# Fitting a nanobody to ECT2

A tryptophan on a helix of protein ECT2 offers its broad ring to a binder, with methionines, an isoleucine and several glutamates sharing the site. The binder here is a nanobody, numbered sequentially along its chain, as is the target. Every structure and binding effect described comes from computation rather than measurement.

Target: MHHHHHHSSGRENLYFQGVPPFQDCILSFLGFSDEEKTNMEEMTEMQGGKYLPLGDERCTHLVVEENIVKDLPFEPSKKLYVVKQEWFWGSIQMDARAGETMYLYEKANTPE

Starting nanobody: EVQLVESGGGLVQAGGSLRLSCVASGIIVEITPLAWYRQPPGNERDWVATIYKGIIRYADSVKGRFTVSRDNAKNTLYLQMNSLEPEDTATYYCWDPSNKIWGQGTLVTVSS

Each round mutates the best design so far and is compared with it. Mutations are always in the binder and are kept only if the prediction improves.

## Around the target's Trp89 and Ile92

Problem 1. The binder's Pro33, in CDR1, rests against the target's Trp89 and Gln93. Is Pro33Ile predicted to bind better, worse or the same?

Solution. Better, and it is kept. Ile33 also reaches the target's Ile92, and the backbones of binder residues 31 and 33 hydrogen-bond to Gln93. Wider hydrophobic cover and a backbone NH, which proline lacks, plausibly outweigh the loss of Ser98's hydrogen bonds and Thr50's contact with the target's Trp89.

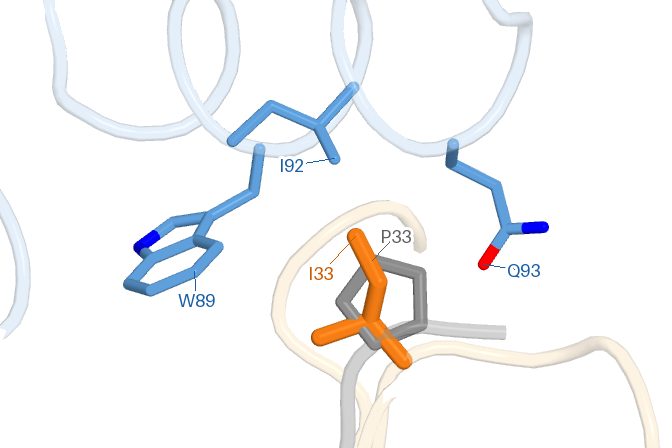
Pro33Ile beside Trp89, Ile92 and Gln93, with the old side chain gray, the new one orange and target residues blue. In every panel, a dashed line is a polar contact in that particular model; the text counts only contacts that most of the models share.

Problem 2. Ile33 covers the target's Trp89, Ile92 and Gln93, while Thr50 in CDR2 hydrogen-bonds to its Asn39. True or false: Ile33Arg + Thr50Tyr is predicted to weaken binding.

Solution. True, and greatly: no reliable complex emerges. Charge on a hydrophobic patch or crowding by the tyrosine could be responsible.

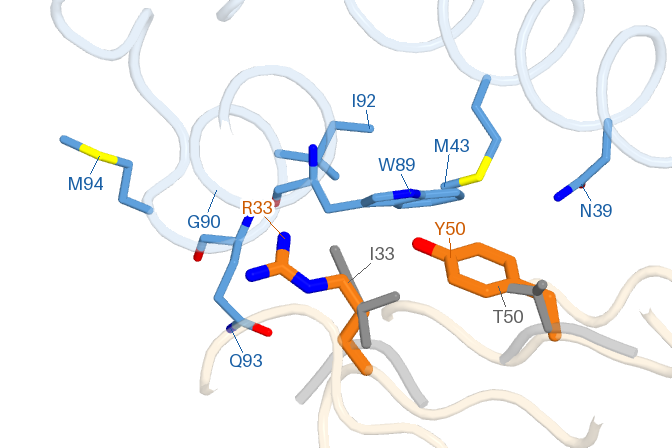
Ile33Arg + Thr50Tyr, overlaid on the earlier pose, near target Asn39, Trp89, Ile92 and Gln93.

Problem 3. In CDR3, Pro97 touches the target's Trp89, and Lys100 forms salt bridges with its Glu66 and Glu86. What is the expected outcome of Pro97Gln + Lys100Arg?

Solution. Probably much diminished binding, with the binder's placement uncertain. Arginine preserves the charge, making the lost proline a suspect, but this pair cannot settle it.

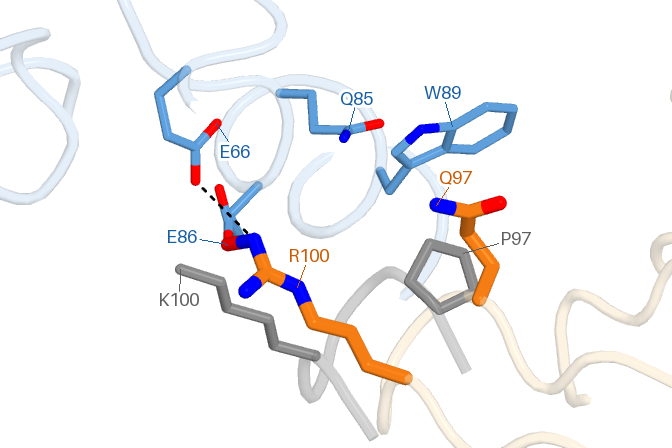
Pro97Gln + Lys100Arg with target Glu66, Gln85, Glu86 and Trp89.

Problem 4. Thr32 in CDR1 only grazes the target's Gln93. Is Thr32Leu bad news for predicted binding?

Solution. Yes, very bad: the model finds no dependable binding arrangement. So faint a contact does not explain this, though threonine may help shape the loop.

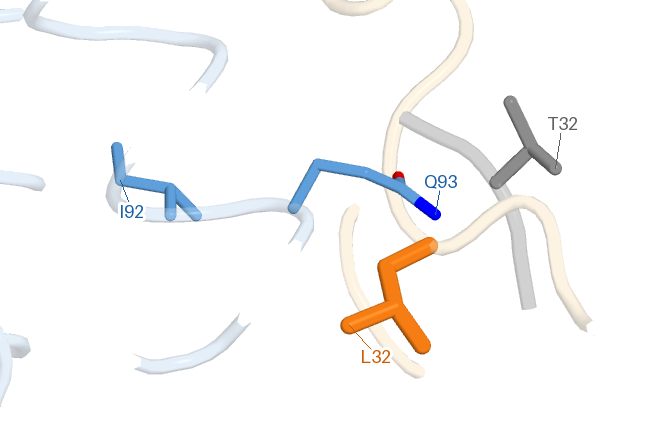
Thr32Leu near target Ile92 and Gln93.

Problem 5. Tyr52 in CDR2 lies against the target's Met43 and Ile92 and hydrogen-bonds to the Ile92 backbone. What does Tyr52Asp do to predicted affinity?

Solution. It lowers it sharply, leaving the pose in doubt. A short, charged side chain is probably a poor substitute for a ring against these nonpolar residues.

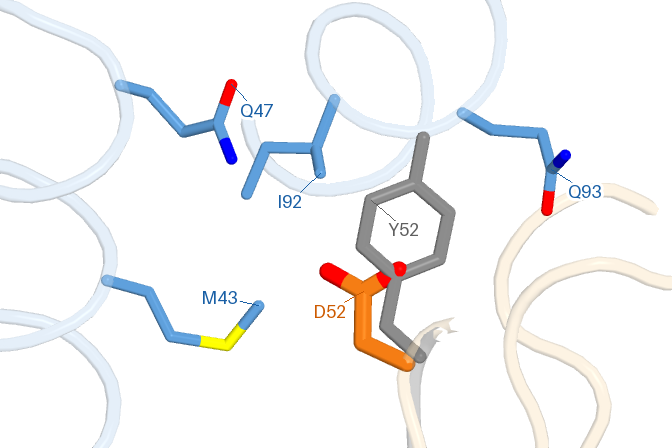
Tyr52Asp, overlaid on the earlier pose, with target Met43, Gln47, Ile92 and Gln93.

## From Met46 across the hydrophobic surface

Problem 6. Ile55 in CDR2 leans on the target's Met46. Should Ile55Val bind better, worse or the same?

Solution. About the same in the prediction, so isoleucine stays. Valine still meets Met46, suggesting that either branched hydrophobic side chain suffices.

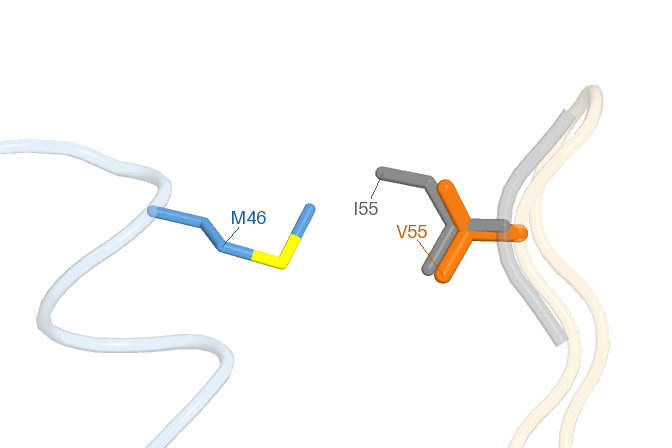
Ile55Val beside target Met46.

Problem 7. Pro97 sits against the target's Trp89. True or false: with Pro97Val, the binder is expected to bind less well.

Solution. True, far less well, and no convincing pose remains. Valine is nonpolar and similar in size, so those properties alone seem insufficient.

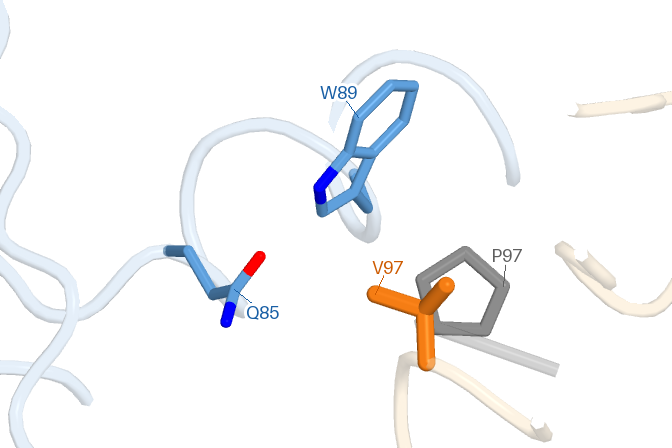
Pro97Val with target Gln85 and Trp89.

Problem 8. Pro97 is still in place on the target's Trp89. What binding outcome is expected from Pro97Thr?

Solution. Probably much weaker binding, again without a trustworthy complex. With polar and nonpolar replacements both faring badly, proline's ring likely matters, by constraining CDR3 or fitting against the tryptophan.

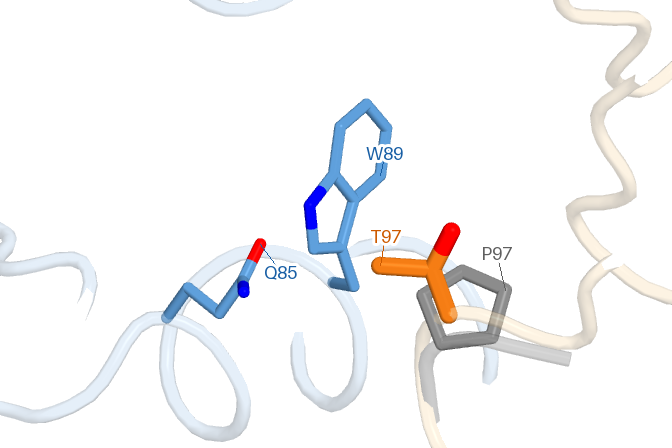
Pro97Thr with target Gln85 and Trp89.

Problem 9. Tyr52 contacts the target's Met43 and Ile92, with a hydrogen bond to the latter's backbone, while Asn99 in CDR3 has no steady partner. Is Tyr52Phe + Asn99Arg bad news for predicted binding?

Solution. No, it is good news, and both are kept. Phe52 stays on Ile92 but gives up Met43 and the hydrogen bond, and Arg99 just brushes the target's Gln93. These contacts do not explain the gain, and neither mutation can be credited alone.

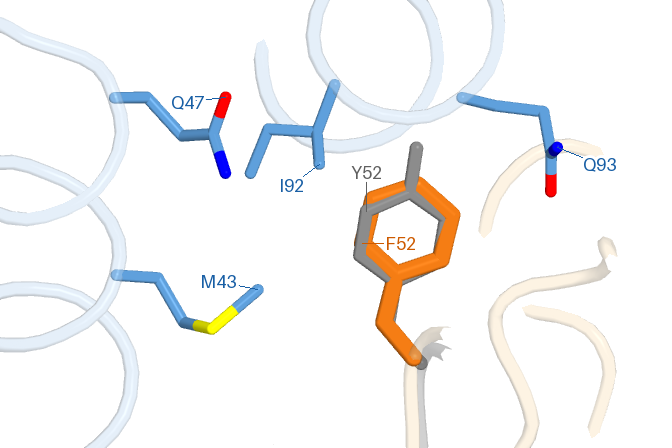
Tyr52Phe with target Met43, Gln47, Ile92 and Gln93.

## The helix face at Gly90 and its surroundings

Problem 10. Ser98 in CDR3 touches the target's Trp89 and Gln93. How does Ser98Arg change predicted affinity?

Solution. It lowers it. Arg98 meets Gly90 and Gln93 but leaves Trp89, and the binder's Ile31 loses its backbone hydrogen bond to Gln93. A long, charged side chain may sit poorly this close to the helix.

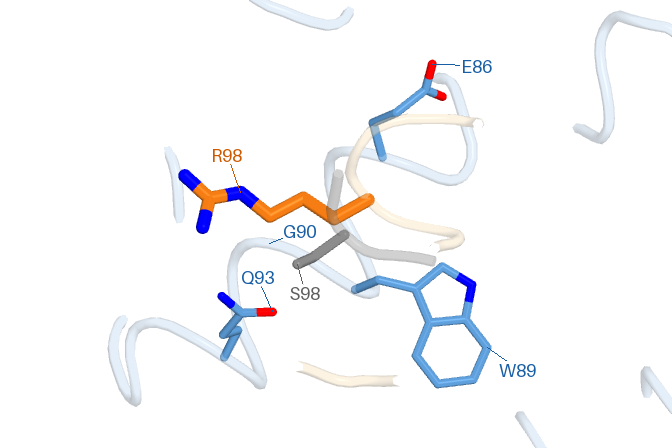
Ser98Arg with target Glu86, Trp89, Gly90 and Gln93.

Problem 11. Ala59 in CDR2 makes only glancing contact with the target's Glu35. Is Ala59Tyr predicted to be better, worse or the same?

Solution. Far worse, with no credible docking. There may be no room for a large ring, although the contacts do not establish that.

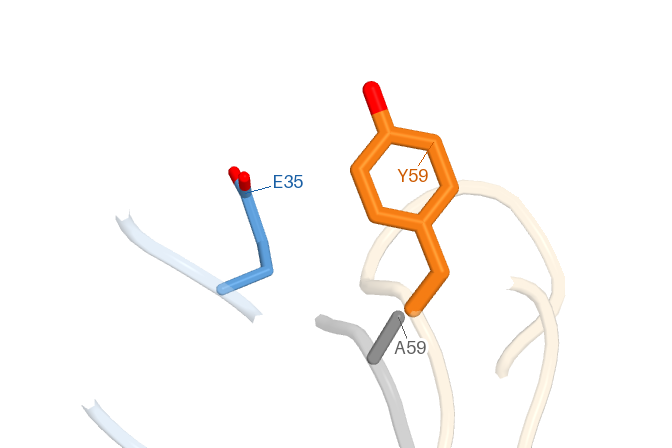
Ala59Tyr near target Glu35.

Problem 12. Ile55 touches the target's Met46, and Ser98 its Trp89 and Gln93. True or false: Ile55Pro + Ser98Asp is predicted to reduce binding.

Solution. True, by a wide margin, and the complex is no longer well defined. Proline could distort CDR2, or aspartate could be repelled by the target's nearby Glu86.

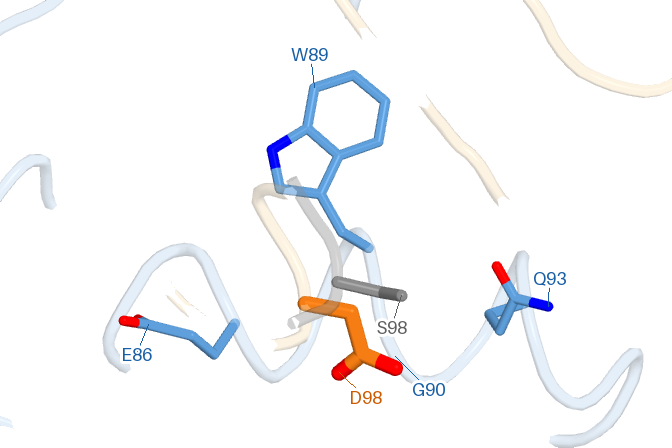
Ser98Asp with target Glu86, Trp89, Gly90 and Gln93.

Problem 13. Thr32 skims the target's Gln93, and Phe52 rests on its Ile92. What is the expected outcome of Thr32Gln + Phe52Leu?

Solution. Probably a steep fall in binding, with no reliable pose. Both positions were sensitive in earlier rounds, so either a larger residue at 32 or the missing ring at 52 could account for it.

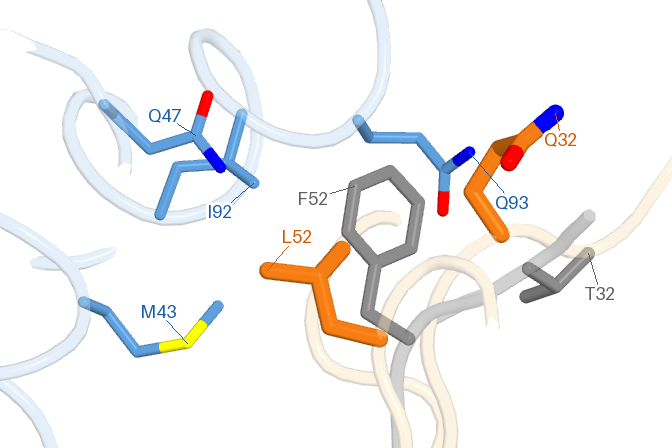
Thr32Gln + Phe52Leu, overlaid on the earlier pose, with target Met43, Gln47, Ile92 and Gln93.

Problem 14. Ser98 still lies against the target's Trp89 and Gln93. Is Ser98Val bad news for predicted binding?

Solution. No, it is very good news, and it is kept. Val98 holds both contacts and adds the target's Gly90, although the binder's Ile31 loses its hydrogen bond to Gln93. Glycine has no side chain, so it probably leaves a hollow that compact, nonpolar valine fills better than serine or arginine.

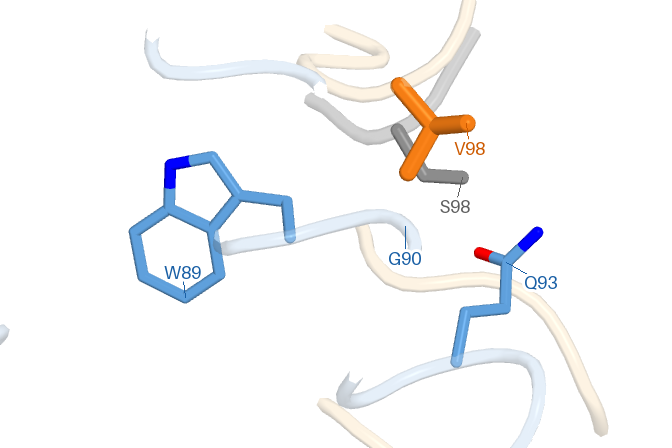
Ser98Val with target Trp89, Gly90 and Gln93.

Problem 15. Phe52 now touches the target's Ile92 and Gln93, and Val98 its Trp89, Gly90 and Gln93. What does Phe52Tyr + Val98Ser do to predicted affinity?

Solution. It lowers it greatly. Tyr52 hydrogen-bonds to the Ile92 backbone and the binder's Ile31 regains its bond to Gln93, but Ser98 misses Gly90. Given round 14, losing valine is the likely cause, and the added hydrogen bonds do not compensate.

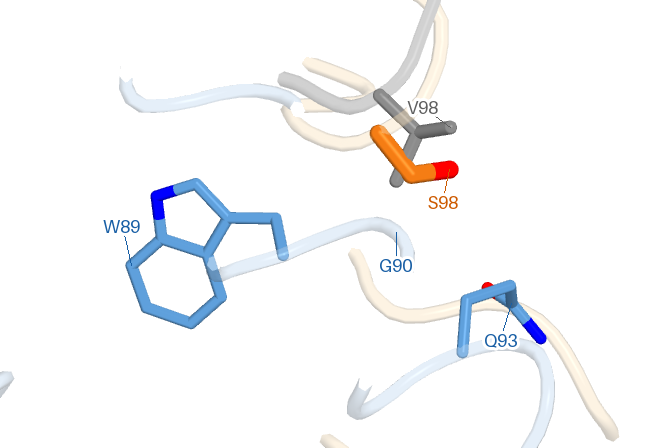
Val98Ser with target Trp89, Gly90 and Gln93.

## The glutamates and the CDR2 contacts

Problem 16. Gly54 in CDR2 has no lasting target contact, while Lys100 forms salt bridges with the target's Glu66 and Glu86. Is Gly54Thr + Lys100Gln predicted to bind better, worse or the same?

Solution. Better, and both are kept. Thr54 also finds no steady partner, Gln100 touches Glu86 without a salt bridge, and the binder's Trp95 gains contact with the target's Gln85. The salt bridges appear dispensable, perhaps because exposed charges are already well solvated, but which mutation helps is unresolved.

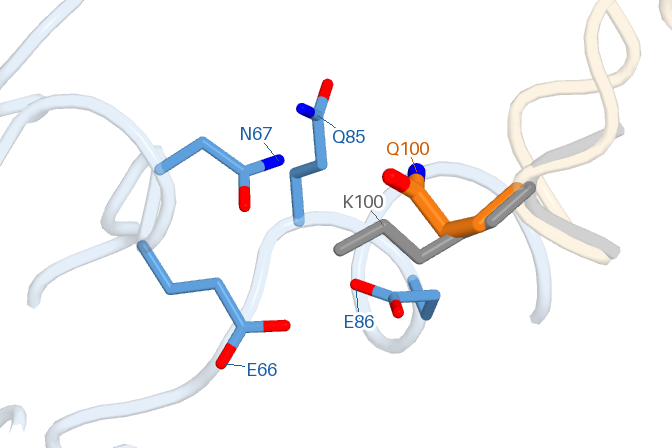
Lys100Gln with target Glu66, Asn67, Gln85 and Glu86.

Problem 17. Phe52 lies on the target's Ile92 and Gln93. True or false: Phe52Tyr is predicted to weaken binding.

Solution. False; it is expected to bind about as well, and phenylalanine stays. Tyr52 keeps both contacts and hydrogen-bonds to the Gln93 backbone. The ring seems to matter more than the hydroxyl, which supports blaming Val98Ser in round 15.

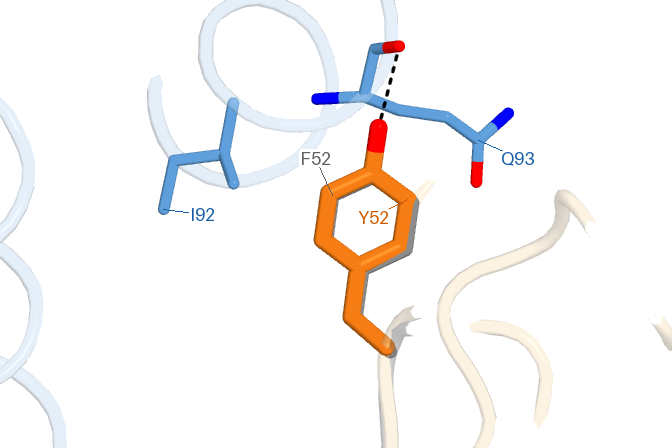
Phe52Tyr with target Ile92 and Gln93.

Problem 18. Phe52 covers the target's Ile92 and Gln93, and Gln100 touches its Glu86. What outcome is expected from Phe52Pro + Gln100Arg?

Solution. Probably much poorer binding. Pro52 contacts only Met43, while Arg100 forms a salt bridge with Glu86. Elsewhere, the binder's Thr50 reaches Trp89 and its Lys53 hydrogen-bonds to the Gln93 backbone, but its Trp95 loses Gln85 and its Val98 loses Gln93. Removing the aromatic ring may shift the interface, though arginine could contribute.

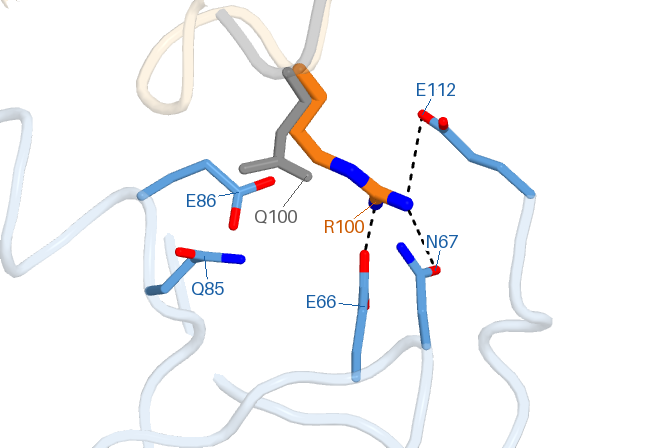
Gln100Arg with target Glu66, Asn67, Gln85, Glu86 and Glu112.

Problem 19. Arg57 in CDR2 lies along the target's Asn39, Glu42 and Met43, with a hydrogen bond to Asn39 and a salt bridge to Glu42. Is Arg57Lys bad news for predicted binding?

Solution. Yes, it is, so arginine stays. Lys57 retains the salt bridge and touches Asn39, but loses the hydrogen bond and the close fit against Glu42 and Met43. Arginine's flat guanidinium group apparently supplies more than charge.

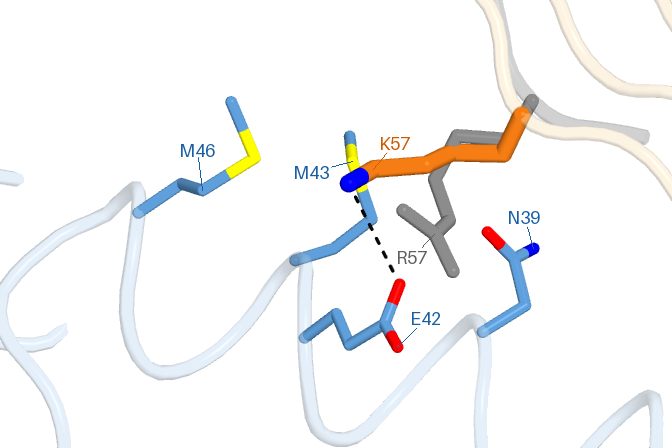
Arg57Lys with target Asn39, Glu42, Met43 and Met46.

## What ECT2 wants from a binder

The best design overall comes from round 16 and carries Pro33Ile + Tyr52Phe + Gly54Thr + Ser98Val + Asn99Arg + Lys100Gln. It is predicted to bind far better than the starting nanobody, with a confidently modelled interface.

Final nanobody: EVQLVESGGGLVQAGGSLRLSCVASGIIVEITILAWYRQPPGNERDWVATIFKTIIRYADSVKGRFTVSRDNAKNTLYLQMNSLEPEDTATYYCWDPVRQIWGQGTLVTVSS

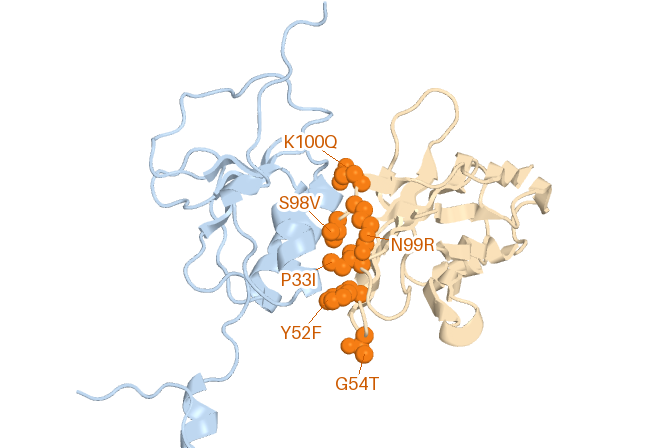
The final complex, with the target pale blue, the binder pale orange and side chains that differ from the start as orange spheres.

Above all, the predictions favor close, nonpolar cover of the target's Trp89, Gly90, Ile92 and Gln93. On the binder, that means isoleucine at 33, proline at 97, compact valine at 98 and an aromatic ring, phenylalanine or tyrosine, at 52. Isoleucine or valine at 55 serves for the target's Met46.

Around this core, they favor arginine over lysine at 57, facing the target's Asn39 and Glu42. Neutral glutamine at 100 is acceptable beside its Glu86. The binder's framework residues Tyr37, Trp47 and Asp60 meet the target's Glu35, Glu36 and Asn39 region, but were never varied, so their needs are untested.

The predictions argue against replacing the binder's Pro97, removing the ring at 52, putting charge on the nonpolar patch, or enlarging Thr32 and Ala59, however slight their contacts look. They also discourage trading a snug hydrophobic fit for extra hydrogen bonds or salt bridges.